The starting design was a 124-residue nanobody modelled against a largely helical surface of a PbsX family transcriptional regulator from Bifidobacterium. All structures and binding effects described here were computed, and none was measured.

Target sequence: MSIKSERVRKGLTQQQLADKVPSMTRGRIAAYETGAIDVGNMTLDMALRFLEAFGRKALARQVRAVLIESPEGSKENDAK

Starting nanobody: EVQLLESGGGEVQPGGSLRLSCAASGFTSSLYVDSWYRQAPGKQREWVSTINLSGSTKYAESVKGRFTISRDNAKNTLYLQMSSLRAEDTAVYYCAKTSFTIEQILFGPPAIYWGQGTLVTVKP

Co-folded model of the target and the binder:
Amino acid sequence: MSIKSERVRKGLTQQQLADKVPSMTRGRIAAYETGAIDVGNMTLDMALRFLEAFGRKALARQVRAVLIESPEGSKENDAK
Amino acid sequence: EVQLLESGGGEVQPGGSLRLSCAASGFTSSLYVDSWYRQAPGKQREWVSTINLSGSTKYAESVKGRFTISRDNAKNTLYLQMSSLRAEDTAVYYCAKTSFTIEQILFGPPAIYWGQGTLVTVKP
């Protein structure tokens, strides 16, 4: 599985995917897809934004809640 | 080659205290959640406590106020300070690390790793 395969599955061009991810450019998408930038080095926040762009918003909320949000739950705001 | 090694279990009188340690090695991901579980004889494994990446903690209702989870990131070691121990706390205690690579977050699923366990016996 890769960024390219998920992008193609969603029917998006590199520019259209870049438009869905804050502060992303088409050139950076291309660099991720060729391996010029290692996907494993992206930040957690960026990875969650990619999940949202792939249509996986519920999963992105679950991962954020498990990894970084307060244990009190009541102070946990769904990050989307 | 990843390993989780628990230590610190033993026998203790009711009301006593123990500190469990879990040394982690071989993990490369910086994204993880650490937990303690326990399994009493003849029972299902049950969740005890969790500490997340930001250091926020959660506890099972049965241990709140008596157990404290903590972590030393420099030593890659997870701790469980147990106080006011009771007979029902007798169990094999397991640490677990749920490791999230960015690839696992993007493409799934995260991996859960378990230690071999350390026995805690609270005398009746």
């Amino acid at each position: 599985m890769s960024i390219k395969s998920e992008r193609v599955r969603k029917g998006l061009t590199q520019q259209q995917l870049a438009d869905k991810v804050p502060s992303m450019t088409r050139g950076r998408i291309a660099a991720y897809e060729t391996g010029a930038i290692d996907v494993g080095n992206m930040t957690l926040d960026m990875a969650l934004r990619f999940l949202e762009a792939f249509g996986r918003k519920a999963l992105a909320r679950q991962v954020r809640a498990v990894l970084i949000e307060s244990p009190e739950g009541s102070k946990e705001n769904d990050a989307k | 080659e990843v390993q989780l090694l628990e230590s610190g279990g033993g026998e203790v009188q009711p009301g006593g205290s123990l500190r469990l340690s879990c040394a982690a090695s071989g993990f490369t991901s910086s994204l993880y959640v650490d937990s303690w579980y326990r399994q009493a004889p003849g029972k299902q494994r049950e969740w005890v406590s969790t500490i997340n990446l930001s250091g926020s903690t959660k506890y099972a209702e049965s241990v709140k106020g008596r157990f404290t989870i903590s972590r030393d990131n420099a030593k890659n070691t997870l701790y469980l300070q147990m106080s006011s121990l009771r007979a029902e706390d007798t169990a094999v205690y397991y640490c677990a690390k749920t490791s999230f690579t960015i690839e696992q977050i993007l493409f799934g699923p995260p991996a859960i790793y378990w230690g071999q366990g350390t026995l805690v016996t609270v005398k009746p």

Residues were numbered sequentially along each chain, not by an antibody scheme. From the nanobody's CDR3 loop, Ile102 and Leu106 lay around target Met42 and Ala47, Ile105 met target Val63, and Phe107 covered the target's N-terminus. Binder Val33, Asn52 and Phe100 gathered around target Leu67, while binder Leu31 rested on target Leu44. CDR2 hydrogen-bonded to the target backbone from Leu67 to Glu69. Each variant carried swaps in the nanobody and was compared with the parent, the best design up to that point.

The first variant had valine in place of Ile102 and leucine in place of Ile105. The calculation strongly disfavored it. The isoleucines had covered target Val39, Gly40, Met42, Ala47 and Val63, and without them no reliable binding pose emerged. Both swaps preserved hydrophobicity, suggesting that side-chain shape mattered, though their effects were not separated.

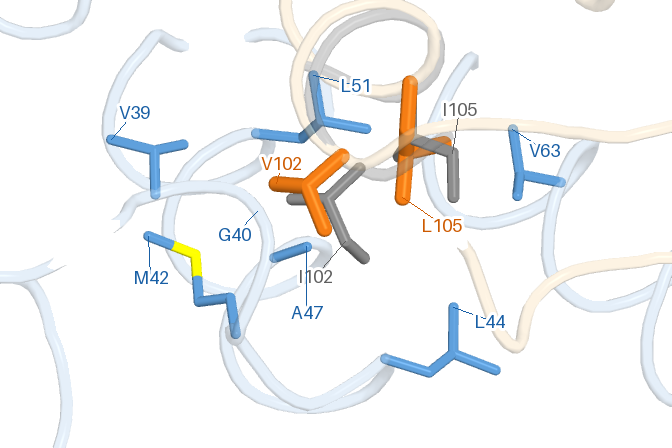
Valine in place of Ile102 and leucine in place of Ile105 near target Val39, Met42, Ala47 and Val63, with old side chains gray, new ones orange and target residues blue. Each close-up shows one of several predicted models, with close polar atoms joined by dashes; some don't hold up in repeat predictions, and the text doesn't count them.

With glutamate in place of Tyr32 and isoleucine in place of Phe107, predicted affinity decreased sharply. Binder Phe107 had lain against target Met1, Ser2, Ile3 and Glu6, whereas Tyr32 only grazed target Leu67. The variant could not be placed with confidence, perhaps because of the lost ring at 107, the new charge near a leucine, or both.

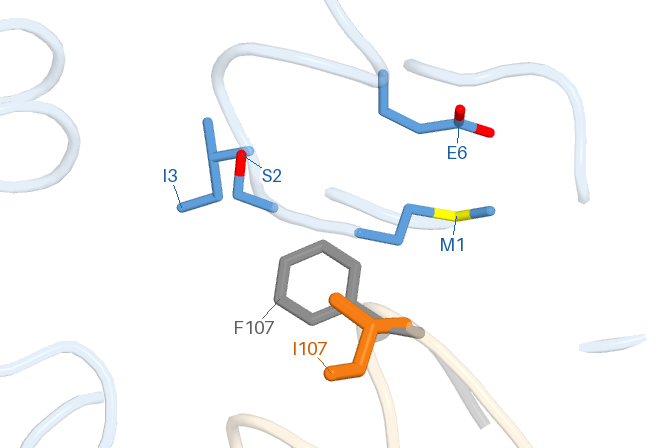
Isoleucine in place of Phe107 beside target Met1, Ser2, Ile3 and Glu6.

Arginine in place of Ser30, together with asparagine in place of Ser56, was favored by the calculation. Neither serine had engaged the target much. Arg30 now hydrogen-bonded to the backbone of target Met42, and Asn56 settled against target Ser70. The longer polar side chains plausibly bridged gaps that serine could not, and both were carried forward.

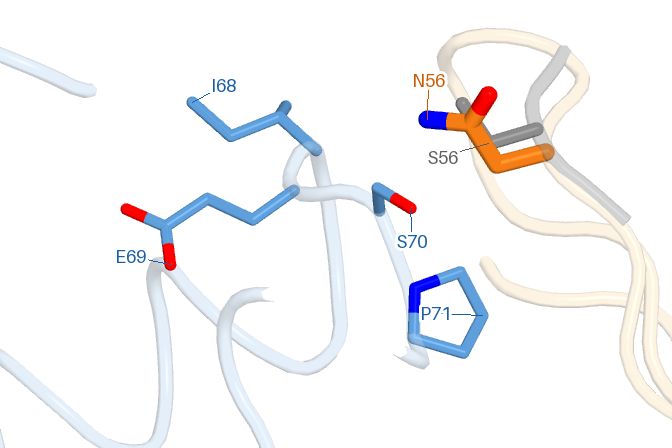
Asparagine in place of Ser56 beside target Ile68, Glu69, Ser70 and Pro71.

Tyrosine in place of Asn52 and valine in place of Asn56 decreased predicted affinity. Asn52 had touched target Leu67 and Ile68 and hydrogen-bonded to the target's Glu69 backbone. The tyrosine lay on target Val66 instead, and the valine found no lasting partner. The nanobody shifted, losing hydrogen bonds from its Arg30 and Leu53, which suggested that the ring fitted poorly where the small amide had been.

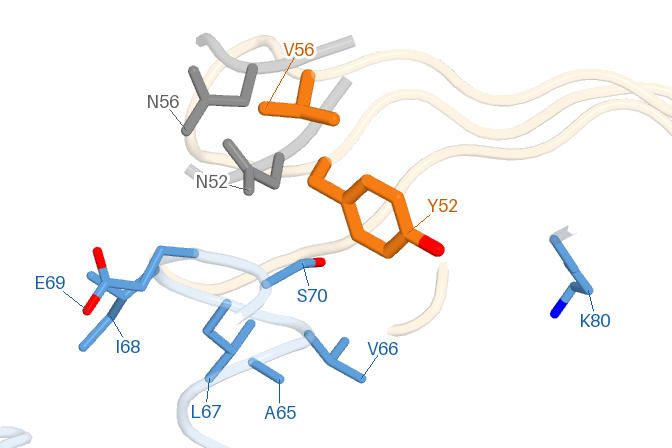
Tyrosine in place of Asn52 and valine in place of Asn56 along target Ala65 to Ser70.

A variant with alanine in place of Val33 and arginine in place of Asn56 was disfavored by the calculation. Alanine scarcely reached target Val66 and Leu67, which valine had covered, and arginine only brushed target Glu69 and Ser70. Binder Arg30 also lost its bond to target Met42. New contacts elsewhere, including binder Phe100 on target Val66, apparently did not compensate.

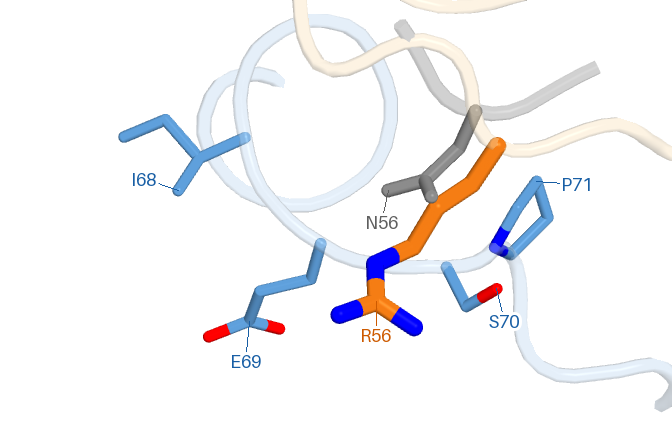
Arginine in place of Asn56 near target Ile68 to Pro71.

Tryptophan in place of Arg30 was combined with histidine in place of Phe107, and predicted affinity fell steeply. No dependable pose remained. The swaps removed both the arginine that bonded to target Met42 and the phenyl ring on the target's N-terminus. Histidine, being smaller and more polar, may have suited target Met1 and Ile3 poorly, but it was not tested alone.

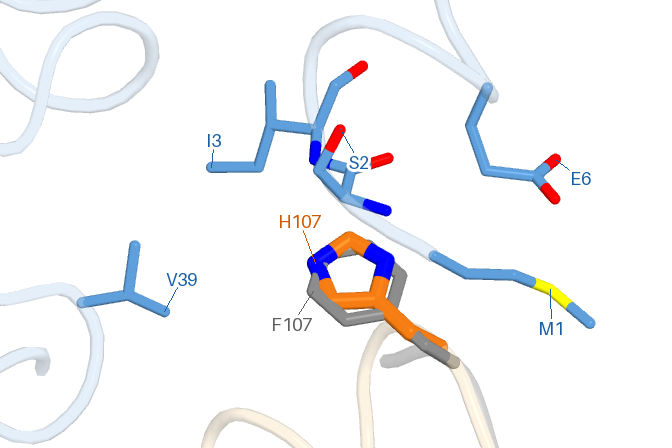
Histidine in place of Phe107 near target Met1, Ser2, Ile3, Glu6 and Val39.

Phenylalanine in place of Leu31 increased predicted affinity. Leucine had touched only target Leu44, whereas the ring spanned target Leu44 and Leu67. Joining these two nonpolar side chains probably outweighed a lost contact between binder Leu53 and target Ile68. This variant became the parent.

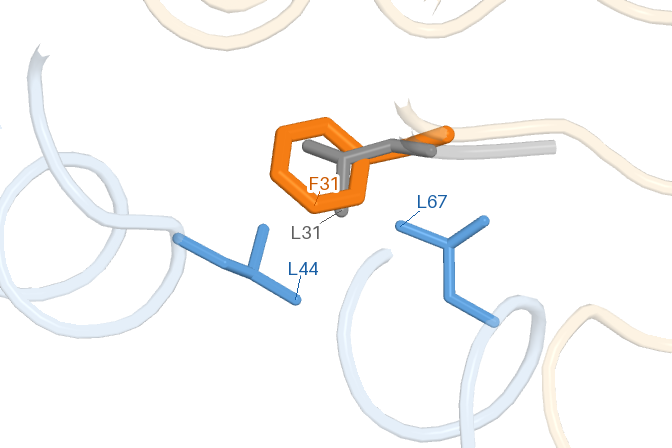
Phenylalanine in place of Leu31 with target Leu44 and Leu67.

Next came tyrosine in place of Phe31 and glycine in place of Leu53, a pair the calculation disfavored. Tyrosine still reached target Leu44 and Leu67, but position 53 lost its backbone hydrogen bond to target Leu67, and binder Arg30 let go of target Gly40 and Met42. Glycine can form the same backbone bond, so its flexibility may have loosened the loop, although the new hydroxyl could also have contributed.

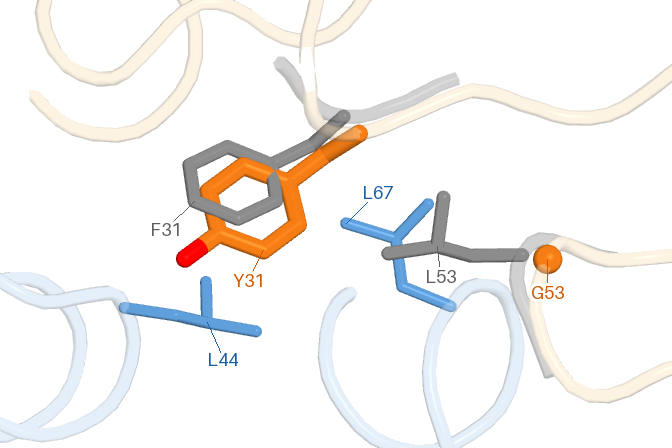
Tyrosine in place of Phe31 and glycine in place of Leu53 with target Leu44 and Leu67.

Phenylalanine in place of Tyr32 left predicted affinity essentially unchanged, and the parent was kept. Either ring made only glancing contact with target Leu67, so the hydroxyl appeared to matter little.

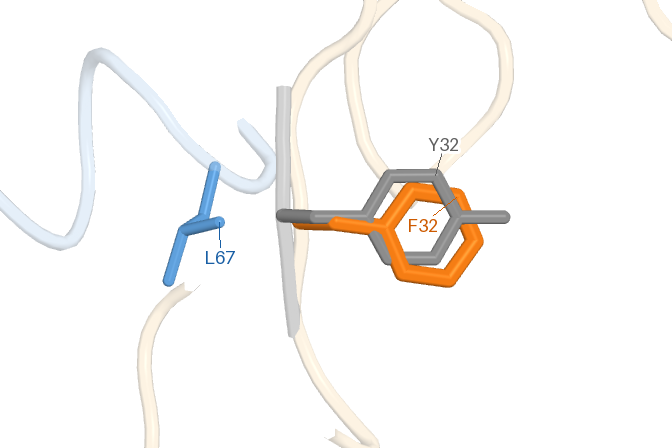
Phenylalanine in place of Tyr32 near target Leu67.

Proline in place of Phe100 with arginine in place of Phe107 was heavily disfavored by the calculation. The rings had rested on target Leu67 and the target's N-terminus, respectively, and the variant had no convincing pose. Proline may have distorted CDR3, while arginine brought a charge to a partly nonpolar patch.

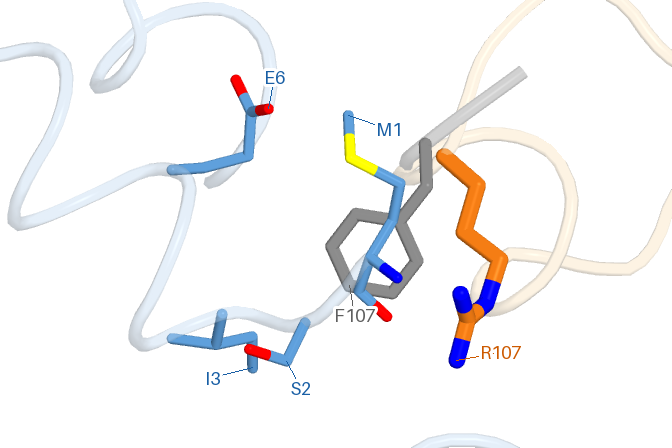
Arginine in place of Phe107, laid onto the parent's pose, with target Met1, Ser2, Ile3 and Glu6.

With tryptophan in place of Phe100 and leucine in place of Ile105, the calculation showed no clear preference. Tryptophan kept the contact with target Leu67, and leucine touched target Leu44 as well as Val63. The added contact brought no evident net gain, and neither swap was adopted from this variant.

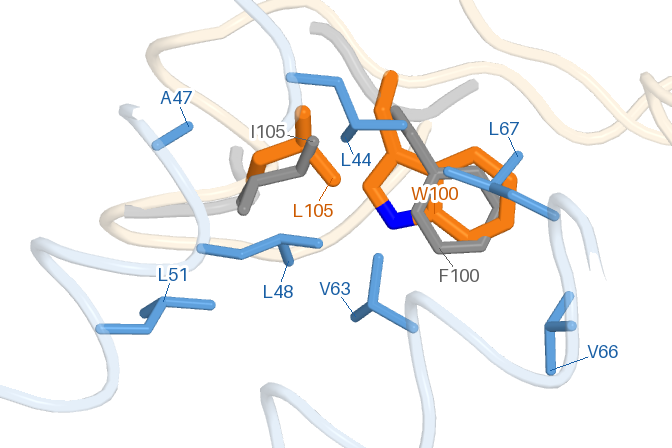
Tryptophan in place of Phe100 and leucine in place of Ile105 near target Leu44, Val63, Val66 and Leu67.

With leucine in place of Thr98 and tryptophan in place of Phe100, predicted affinity increased, giving a new parent. The contacts did not explain why. Position 98 had no persistent target partner before or after, tryptophan lay on target Leu67 as phenylalanine had, and binder Ile105 lost target Val63. An effect on loop shape was possible, but neither swap could be credited alone.

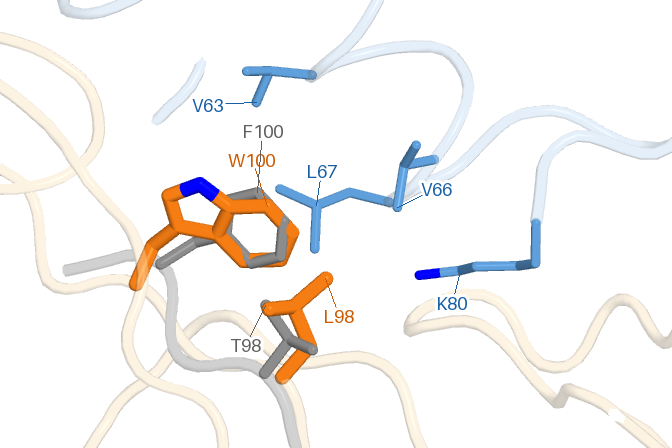
Leucine in place of Thr98 and tryptophan in place of Phe100 with target Val63, Val66 and Leu67.

Alanine in place of Ser99 and leucine in place of Ile112 made no appreciable difference to predicted affinity. Neither position engaged the target consistently in either form, and the parent stood.

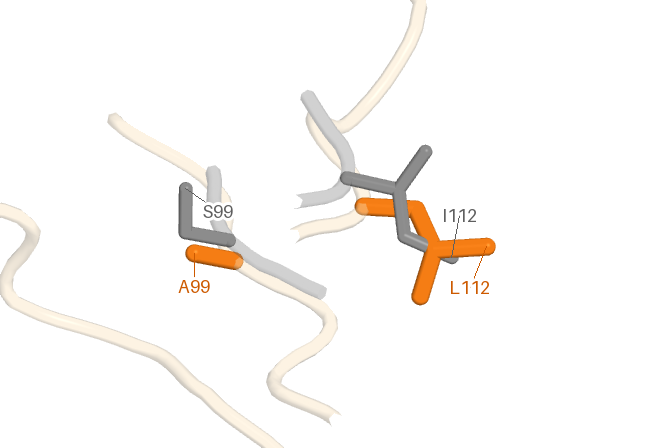
Alanine in place of Ser99 and leucine in place of Ile112, with no target residue close enough to draw.

Alanine in place of Ser99 was then tried alone and was neutral in the calculation. It again formed no stable target contact, suggesting that the serine hydroxyl was dispensable, and the swap was not kept.

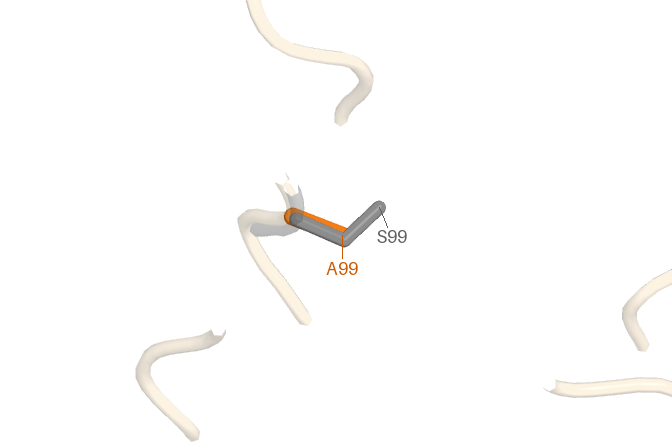
Alanine in place of Ser99, with no target residue within drawing range.

Aspartate in place of Leu106 caused a large decrease in predicted affinity. Leucine had nestled among target Met42, Ala47 and Phe50, and with aspartate the nanobody could not be positioned reliably. Burying a carboxylate there would strip away its water without supplying a polar partner, a likely reason that one swap cost so much.

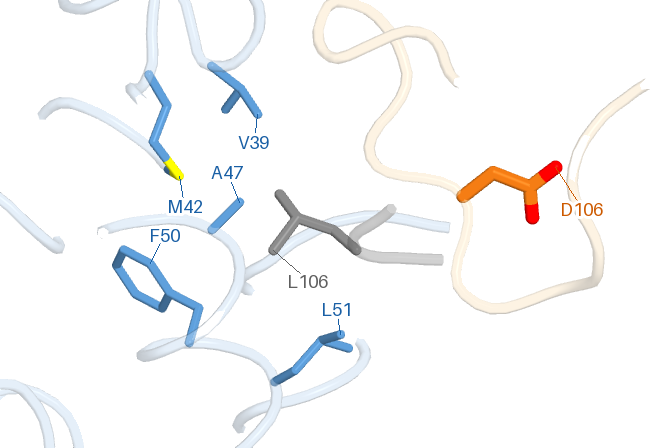
Aspartate in place of Leu106, laid onto the parent's pose, with target Val39, Met42, Ala47, Phe50 and Leu51.

Tyrosine in place of Asn52, paired with valine in place of Ile102, was disfavored by the calculation. Tyrosine touched target Val66 and Leu67 but gave up target Ile68 and the hydrogen bond to target Glu69. The shorter valine retained target Val39, Gly40 and Met42 but no longer reached Ala47. Either loss could have been responsible.

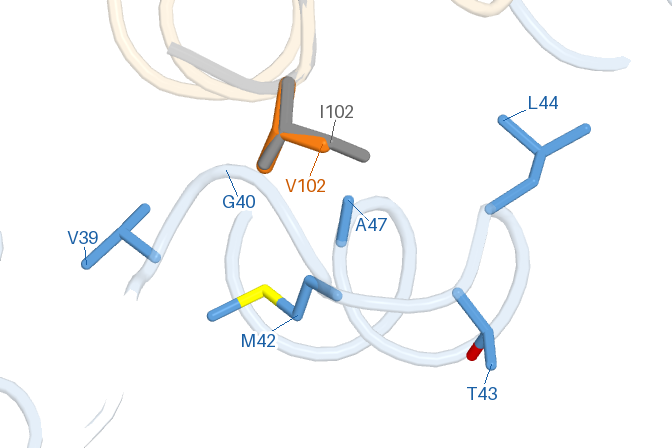
Valine in place of Ile102 near target Val39, Gly40, Met42 and Ala47.

For tyrosine in place of Leu53 and glutamine in place of Leu98, predicted affinity decreased. Tyrosine preserved both the packing and the backbone bond with target Leu67, and glutamine merely skimmed target Val66. Binder Val33 lost target Leu67, yet CDR2 gained hydrogen bonds and binder Trp100 reached target Val63, so the contacts offered no clear explanation.

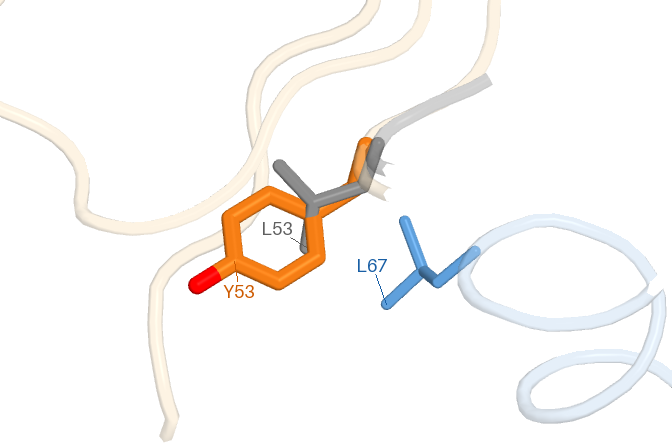
Tyrosine in place of Leu53 beside target Leu67.

The best design overall carried arginine in place of Ser30, phenylalanine in place of Leu31, asparagine in place of Ser56, leucine in place of Thr98 and tryptophan in place of Phe100. The calculation strongly favored it over the starting design and modelled its interface with confidence.

Final nanobody: EVQLLESGGGEVQPGGSLRLSCAASGFTSRFYVDSWYRQAPGKQREWVSTINLSGNTKYAESVKGRFTISRDNAKNTLYLQMSSLRAEDTAVYYCAKLSWTIEQILFGPPAIYWGQGTLVTVKP

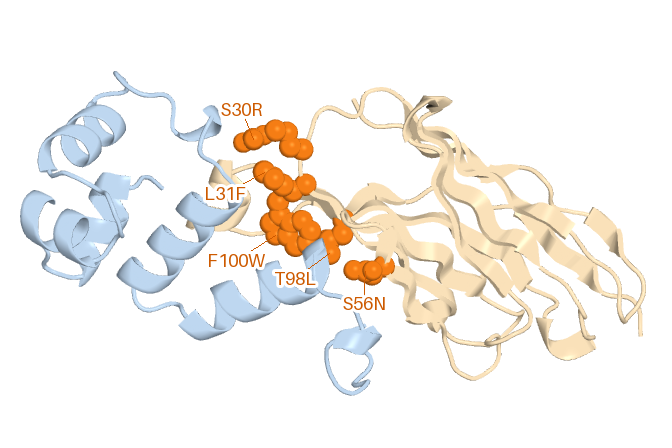
The whole final complex, with the target pale blue, the binder pale orange and side chains that differ from the start as orange spheres.

Taken together, the predictions favored a binder that covered the target's nonpolar patches with closely fitting hydrophobic side chains. In CDR3, that meant isoleucine at 102 and leucine at 106 around target Met42 and Ala47, and phenylalanine at 107 on the target's N-terminus. Around target Leu67, it meant valine at binder position 33, an aromatic ring at 100 and phenylalanine at 31, the one gain traced to a single swap. The favored polar contacts were to the target's backbone: binder Arg30 reached target Gly40 and Met42, while binder Asn52, Ser54, Asn56 and the Leu53 main chain lined target Leu67 to Glu69.

The predictions argued most directly against a negative charge at binder position 106. Variants that replaced Phe107, shortened Val33 or Ile102, put tyrosine at 52, or put glycine or tyrosine at 53 were also disfavored, although each carried a second swap. Conservative swaps at binder positions 32, 99 and 112, which had little or no contact with the target, were tolerated but offered no predicted gain.